# Editing an antibody against a bacterial DUF2188 domain-containing protein

The target, a bacterial DUF2188 domain-containing protein: MASREQNEHKFTHWVTLPGGGRRYWLEISGRHGWYARYVKEVDATEQTTRFCQEIYNPSGELVEVHEKFPTDKGHRKVR

The starting antibody Fv, numbered sequentially along each chain: VH: QVQLQQPGAEVVKPGASVRLSCKASGYTFTEEHMNWVKQRPGQGLEWIGNILPYSGSTNHNEKFKSKATLTADTSSSTAYMQLSSLTSDDSAVYYCARGLDQLDDDNYWGQGTTLTVSS VL: DVQMTQSPASLSVSVGETVTITCRASENIFKLLAWYQQKQGKSPQLLVYAADKLAAGVPSRFSGSGSGTQYSLKINSLQSEDFGSYYCQHGYSTPITFGSGTKLEIK

Predicted starting complex, target first:
């Protein structure tokens, strides 16, 4: 079980979800205005419920998702 | 505090199978991918595949898809890789590793198991 | 699949010199790139993660740079303990791939 402290250190942003869980994210800049976002959701006990990578184009549109947890689904295009 | 424990050596005969182990401690085993990496003597690093112990989902390098079977035992925090139909080309050091997503410096490698396929 | 092209394959240099090793990815990997040092008979050791962040305990003479598809590892004022093999590795997608390696030999 990852601690809340570990998640707060690893991810720079978060919000509280209904029920006491959290959604964390970290943005990483690419080239030419593209960026990635790593998104982790946990329940009230800080157990991971979802983890994915999101790829955004320069217009801020989501174009690719890689679901990593609870099942690794590989990269897939959204657009 | 994170540790990935691997046996140091295995010697097996051609045509046999072997199951290599990687016992994890110091982190939440089920939530992190465990990766396997091959290195032949004097050669580079080749990623074999990984497993997410929570779901058992796996990804393989296509080169190793028929050679390597990846499993995990969540009750013992141990990842396994079974290598089948062994040949001399399978003689190598095999590492388990976590933290290959490169989001942080939580990167840990086992010491490696030296597999020798010898008649 | 993302291919990593690492150069040079080997270098023979003297203590005190500056070394630059490069990796080119076949597509944007968003700085999800590591550099490892590997000594003979040992497992790889992380030097740099996220392209330009130094791992804990790594001397400041090491630095990483790059974005998109072009990445570099620089070693300033080379020390005798820096000889060995160096690998880049992307963590962007599966299959995960490593560069072919750079063998650094001390003259």
């Amino acid at each position: 079980m990852a601690s809340r402290e570990q998640n707060e250190h690893k991810f720079t942003h978060w919000v509280t979800l209904p029920g006491g869980g959290r959604r964390y994210w970290l943005e990483i800049s690419g080239r030419h205005g593209w960026y990635a976002r790593y998104v982790k959701e946990v329940d009230a006990t800080e157990q991971t419920t979802r983890f994915c990578q999101e790829i955004y184009n320069p217009s801020g549109e989501l174009v690719e998702v890689h679901e990593k947890f609870p099942t690794d689904k590989g990269h897939r295009k959204v657009r | 505090q994170v540790q990935l424990q691997q046996p140091g050596a295995e010697v097996v005969k051609p045509g046999a199978s072997v199951r290599l182990s990687c016992k994890a401690s110091g982190y939440t085993f089920t939530e992190e991918h465990m990766n396997w990496v091959k290195q032949r003597p004097g050669q580079g690093l080749e990623w074999i595949g990984n497993i997410l112990p929570y779901s058992g989902s796996t990804n393989h390098n296509e080169k190793f898809k028929s050679k390597a079977t990846l499993t995990a035992d969540t009750s013992s925090s141990t990842a396994y890789m079974q290598l089948s139909s062994l040949t001399s080309d399978d003689s190598a050091v095999y590492y388990c590793a976590r933290g290959l997503d490169q989001l942080d410096d939580d990167n840990y490698w086992g010491q490696g198991t030296t597999l020798t396929v010898s008649s | 699949d993302v291919q990593m092209t690492q150069s040079p394959a080997s270098l023979s240099v003297s203590v005190g010199e500056t070394v630059t090793i490069t990796c080119r990815a076949s597509e944007n990997i968003f700085k999800l790139l590591a550099w490892y040092q590997q000594k003979q008979g040992k497992s790889p050791q992380l030097l740099v993660y996220a392209a330009d962040k130094l791992a804990a305990g790594v001397p400041s003479r090491f630095s990483g740079s790059g974005s998109g598809t072009q990445y570099s590892l620089k070693i300033n004022s080379l020390q005798s303990e820096d000889f060995g093999s160096y690998y880049c590795q992307h963590g962007y997608s599966t299959p995960i791939t490593f560069g072919s390696g750079t063998k650094l030999e001390i003259k």

All structures and binding effects described here were predicted by computation, and none was measured.

## 1. Heavy L52F

Computed against the starting design, heavy L52F was negative for binding. Heavy Leu52, in CDR-H2, had packed against the target's Phe69. With phenylalanine, the complex could not be modelled reliably, so the new contacts were unknown. A rigid ring may have fitted poorly where a smaller, branched side chain had sat. The starting design remained the working design.

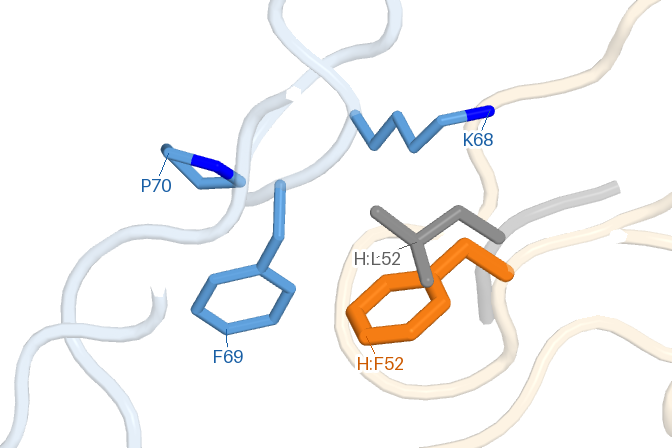
Heavy L52F beside target Lys68, Phe69 and Pro70, with the old side chain gray, the new one orange and target residues blue. Dashes in these pictures mark polar contacts in a single prediction; the text goes by what most predictions agree on, which may be fewer bonds.

## 2. Heavy D104R

The heavy D104R mutant was classed as affinity-reducing in the prediction. Heavy Asp104, in CDR-H3, had rested against the target's helical Lys10 and formed a salt bridge with it. Arginine gave no dependable binding pose, plausibly because reversing the charge turned attraction into repulsion. Aspartate stayed.

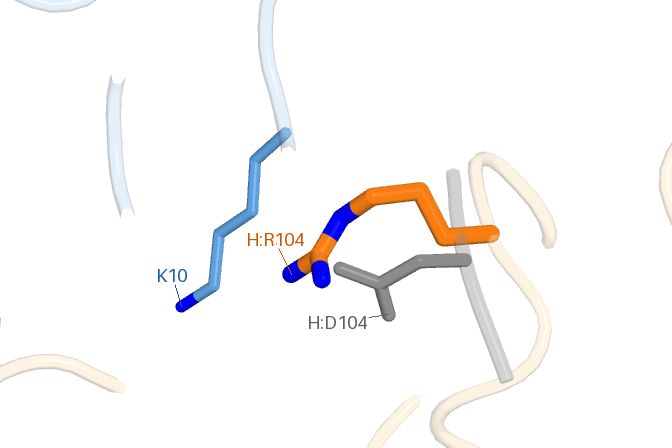
Heavy D104R and target Lys10.

## 3. Light N28G

Following light N28G, predicted binding was enhanced. Light Asn28, in CDR-L1, had only grazed the target's Gly30, Arg31 and Trp34, and glycine kept just a faint contact with Arg31. No new interaction explained the gain. Glycine tolerates backbone angles that other residues resist, so it may have let the loop settle more comfortably. The edit entered the working design.

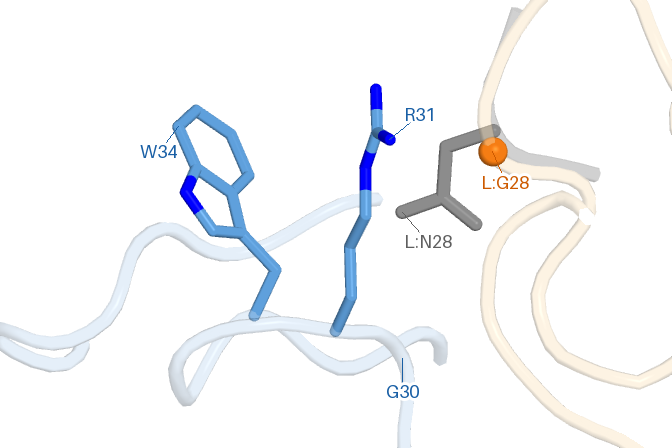
Light N28G near target Gly30, Arg31 and Trp34.

## 4. Heavy E31T

Computed against the working design, heavy E31T was strongly negative for binding. Heavy Glu31, in CDR-H1, had hydrogen-bonded to the target's Thr48 while packing on its Phe69. The mutant could not be placed on the target with confidence. Threonine can also form hydrogen bonds, but it was probably too short to serve both partners. The edit was dropped.

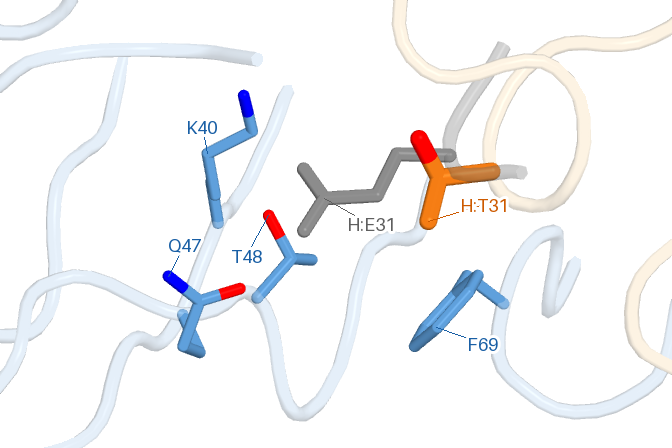
Heavy E31T with target Lys40, Gln47, Thr48 and Phe69.

## 5. Heavy D106L

Heavy D106L fell in the affinity-reducing class, as modelled. Neither residue at this CDR-H3 position touched the target consistently, but the surrounding contacts shifted. Heavy Asp104 left target Lys10 for a salt bridge with target Lys68, and light Phe30 lost contact with target Gly30. New packing of heavy Asp101 on target Lys10 and heavy Gln102 on target Phe51 apparently did not compensate. Aspartate may have helped position the loop, and it was retained.

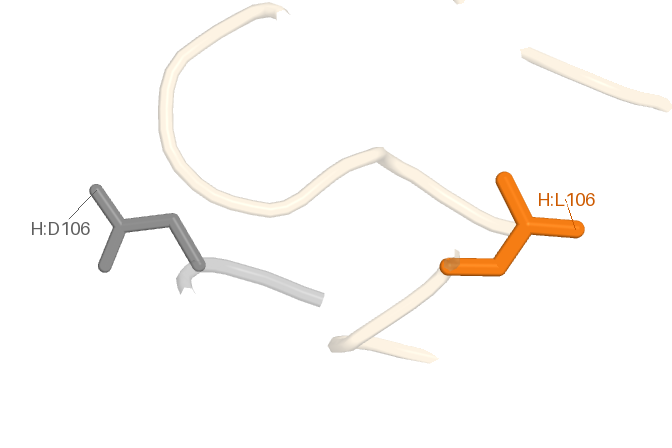
Heavy D106L, with the old binder laid onto the new pose and no target residue near enough to draw.

## 6. Light F30W

After light F30W, expected binding was sharply reduced. Light Phe30, in CDR-L1, had nestled against a strand surface formed by the target's Gly30, Trp34, Tyr35, Ala36 and Ile55. Tryptophan left the pose uncertain. Its larger double ring may have overfilled a site closely matched to phenylalanine, which stayed in place.

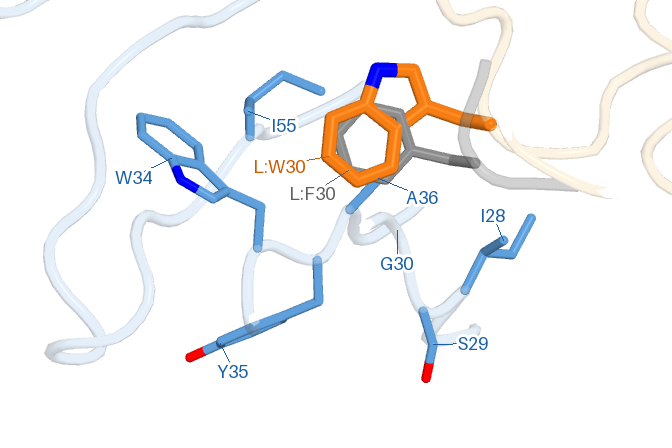
Light F30W among target Ile28, Gly30, Trp34, Tyr35, Ala36 and Ile55.

## 7. Heavy L103Y

Relative to the working design, heavy L103Y was computed to be positive for binding. Heavy Leu103, in CDR-H3, had packed on the target's Tyr38. Tyrosine kept that contact and also reached Leu26 and Phe51 on the target's strands, while heavy Asp101 gained a salt bridge with target Lys68. The broad ring probably covered more of this hydrophobic patch than leucine could. The edit was carried forward.

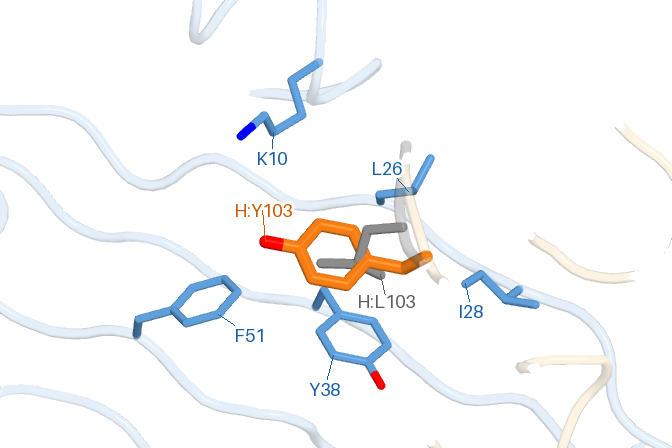
Heavy L103Y with target Lys10, Leu26, Ile28, Tyr38 and Phe51.

## 8. Heavy H33Y

The prediction classed the heavy H33Y mutant as affinity-reducing. Heavy His33, in CDR-H1, had packed on the target's Lys68 and Asp72 and hydrogen-bonded to the latter. Tyrosine preserved all this and added a hydrogen bond to the Lys68 backbone, but heavy Ser55 lost its packing on target Thr71. The longer side chain may have disturbed the neighbouring fit by more than the extra bond was worth. Histidine was kept.

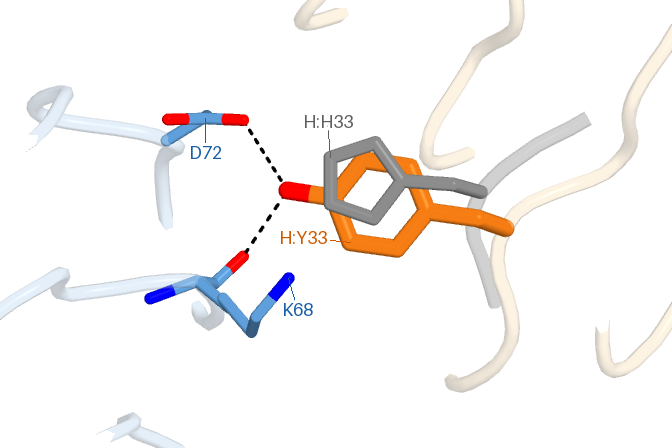
Heavy H33Y beside target Lys68 and Asp72.

## 9. Light F30Y

Following light F30Y, modelled binding dropped steeply. Tyrosine touched the same target residues as phenylalanine, namely Gly30, Trp34, Tyr35, Ala36 and Ile55, so the contacts did not explain the loss. Its hydroxyl might have crowded the site or been buried without a hydrogen-bond partner. The edit was set aside.

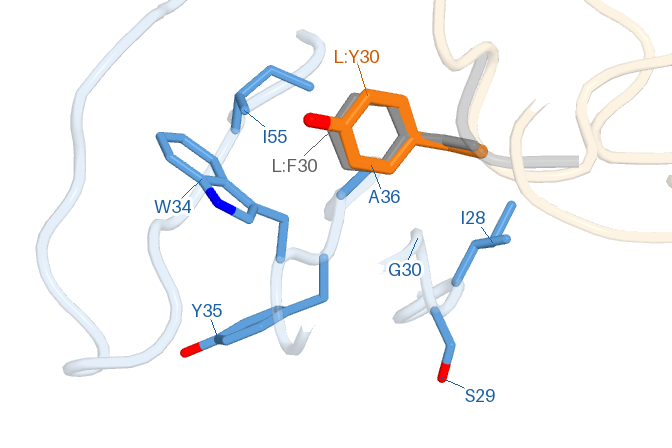
Light F30Y among target Ile28, Gly30, Trp34, Tyr35, Ala36 and Ile55.

## 10. Light F30G

Compared with the working design, light F30G was strongly negative for computed binding. Glycine removed the ring that had lain against target Trp34, Ile55 and their neighbours, and no trustworthy pose emerged. Together with the tryptophan and tyrosine mutants, this suggested a site that needed filling but tolerated little beyond a plain phenyl ring. Light Phe30 remained.

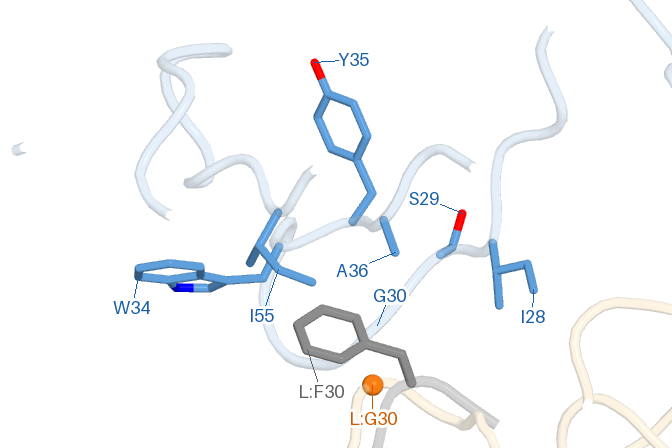
Light F30G among target Ile28, Gly30, Trp34, Tyr35, Ala36 and Ile55.

## 11. Heavy S55T

The heavy S55T mutant was predicted to be strongly affinity-reducing. Heavy Ser55, in CDR-H2, had hydrogen-bonded to the backbone of target Pro70 and packed on target Thr71. Threonine only brushed those loop residues, and heavy Ser57 lost its hydrogen bond to the backbone of target Asp72. The added methyl group probably kept the two loops from meeting closely. The edit was discarded.

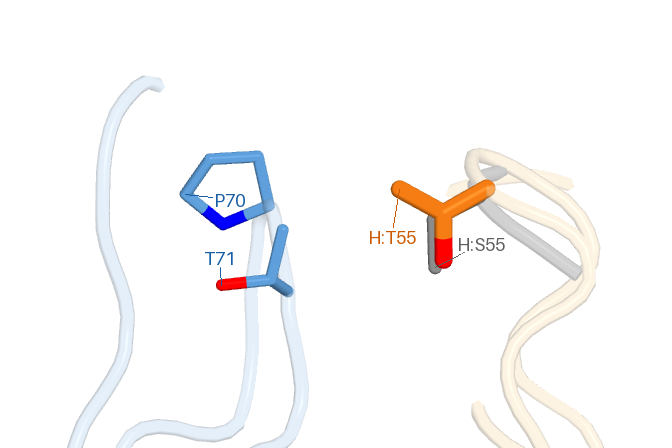
Heavy S55T next to target Pro70 and Thr71.

## 12. Heavy S55G

With heavy S55G, predicted binding was reduced. Glycine made no lasting contact with the target, giving up serine's hydrogen bond to Pro70 and its packing on Thr71. The loss was smaller than with threonine, suggesting that a gap here cost less than crowding. Serine, which offered a hydroxyl with little bulk, stayed.

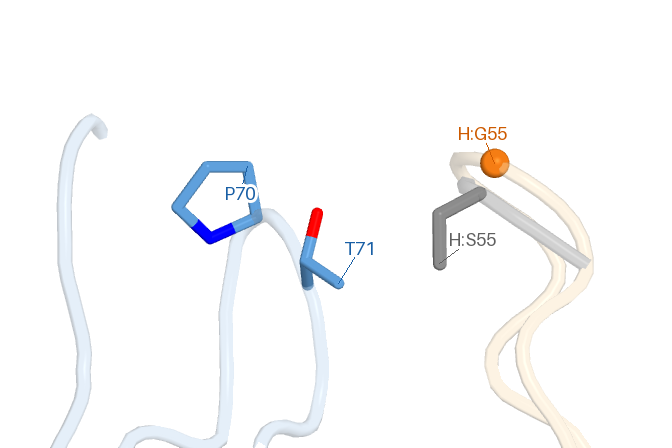
Heavy S55G next to target Pro70 and Thr71.

## 13. Heavy T30V

Computed against the working design, heavy T30V was essentially flat for binding. Both threonine and the similarly shaped valine only skimmed the target's Phe69 from CDR-H1. The hydroxyl seemed to matter little at the interface's edge, and the working design was left unchanged.

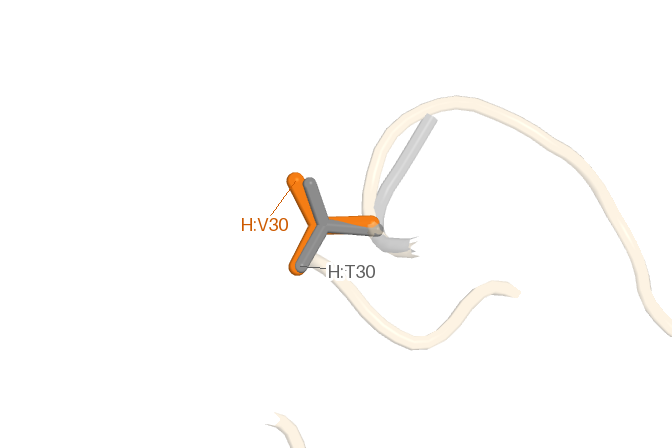
Heavy T30V, with no target residue near enough to draw.

## 14. Light S93R

The light S93R mutant was classed as affinity-enhancing in the model. Light Ser93, in CDR-L3, had packed on the target's His75. Arginine kept that contact and added a salt bridge to Glu64 on a target strand. Its length and positive charge probably let it use an acidic partner beyond serine's reach. The edit joined the working design.

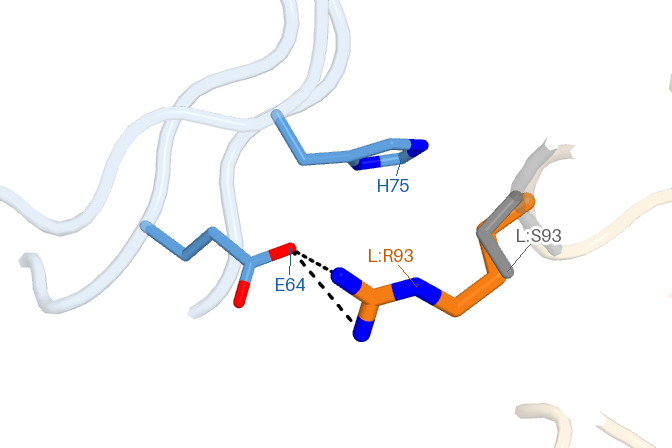
Light S93R with target Glu64 and His75.

## 15. Heavy H33R

Following heavy H33R, expected binding was greatly reduced. Arginine replaced histidine's hydrogen bond to target Asp72 with a salt bridge, but it also brought positive charge close to target Lys68. Heavy Ser55 again lost its packing on target Thr71, although light Tyr92 gained a backbone hydrogen bond to target His75. As with tyrosine, extra length may have upset the fit, here compounded by repulsion. Histidine remained.

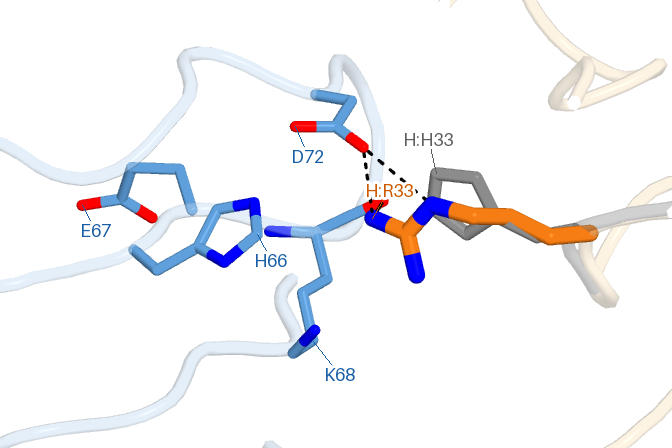
Heavy H33R near target His66, Glu67, Lys68 and Asp72.

## 16. Light R93T

Set against the working design, light R93T was negative for computed binding. Threonine still packed on target His75, to which light Tyr92 gained a backbone hydrogen bond, but the salt bridge to target Glu64 disappeared. That both serine and threonine trailed arginine supported the charge pair as the source of its advantage. Arginine was retained.

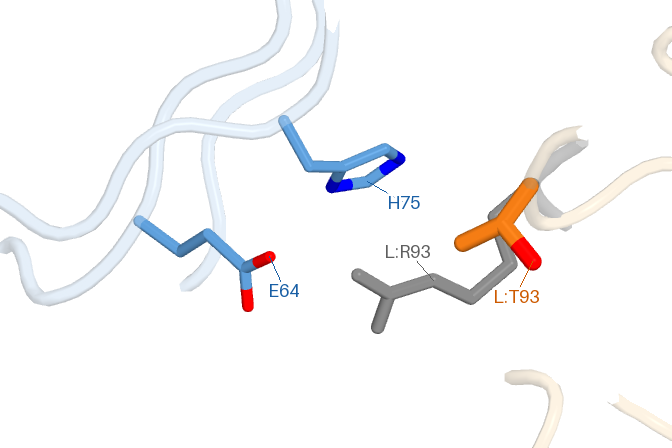
Light R93T with target Glu64 and His75.

## 17. Heavy E31Q

The heavy E31Q mutant was predicted to be roughly affinity-neutral. Glutamine kept glutamate's hydrogen bond to target Thr48 and its packing on target Phe69. It added a hydrogen bond to target Gln47, while heavy Thr28 lost one to the backbone of target Met1. Given the threonine result, reach and hydrogen bonding seemed to matter more here than charge. Glutamate stayed.

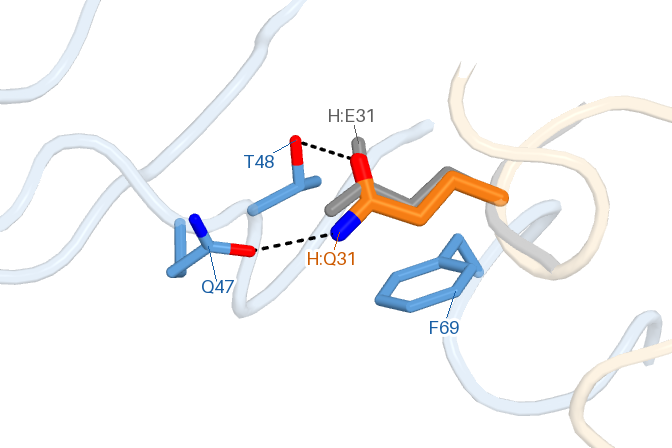
Heavy E31Q with target Gln47, Thr48 and Phe69.

## 18. Light G28N

After light G28N, modelled binding was reduced. The restored asparagine grazed target Trp34, whereas glycine had grazed target Arg31. Light Tyr92 gained packing on target Ile55, and heavy Ser57 lost packing on target Asp72. These shifts offered no clear explanation, but the reversal confirmed the computed preference for glycine in a changed background. Glycine was kept.

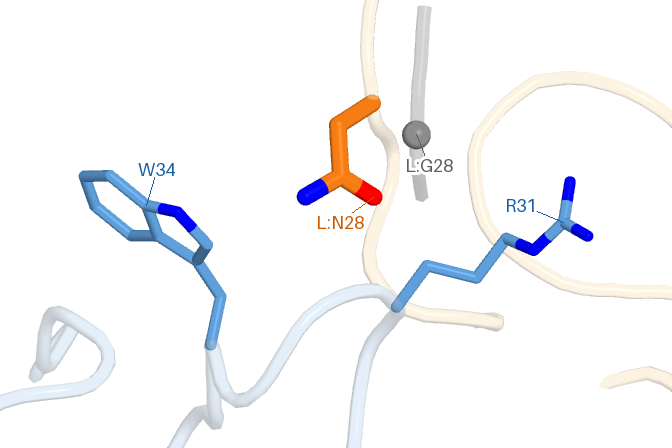
Light G28N near target Arg31 and Trp34.

## What the predictions favored

The best design combined light N28G, heavy L103Y and light S93R, and was predicted to bind far better than the start, with a confidently modelled interface.

Its sequence: VH: QVQLQQPGAEVVKPGASVRLSCKASGYTFTEEHMNWVKQRPGQGLEWIGNILPYSGSTNHNEKFKSKATLTADTSSSTAYMQLSSLTSDDSAVYYCARGLDQYDDDNYWGQGTTLTVSS VL: DVQMTQSPASLSVSVGETVTITCRASEGIFKLLAWYQQKQGKSPQLLVYAADKLAAGVPSRFSGSGSGTQYSLKINSLQSEDFGSYYCQHGYRTPITFGSGTKLEIK

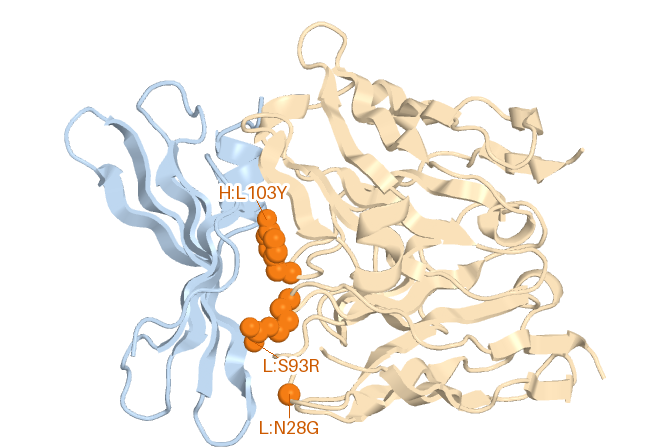
The final complex, with the target pale blue, the binder pale orange and side chains differing from the start as orange spheres.

The predictions favored aromatic rings matched to the target's strand surfaces. Phenylalanine at light 30 suited the site around target Trp34 and Ile55, and tyrosine at heavy 103 covered target Leu26, Tyr38 and Phe51, also reaching Phe11 in the final model. Nearby, light 28 did better as glycine than as asparagine.

They also favored complementary charges. Light Arg93 paired with target Glu64, and heavy Asp101 with target Lys68. Heavy Asp104 paired with target Lys10, joined in the final model by heavy Asp106.

Along the target's stretch from Lys68 to Asp72, the preference was for compact side chains: histidine at heavy 33, leucine at heavy 52 and serine at heavy 55. Heavy 31 called for a long polar residue, glutamate or glutamine, spanning target Thr48 and Phe69.

The changes to avoid, by these predictions, were added bulk at heavy 33, 52 or 55 or light 30, and shortened side chains at heavy 31 or 55 or light 30 or 93. Leucine at heavy 106 was also disfavored, as was new positive charge beside the target's Lys10 or Lys68.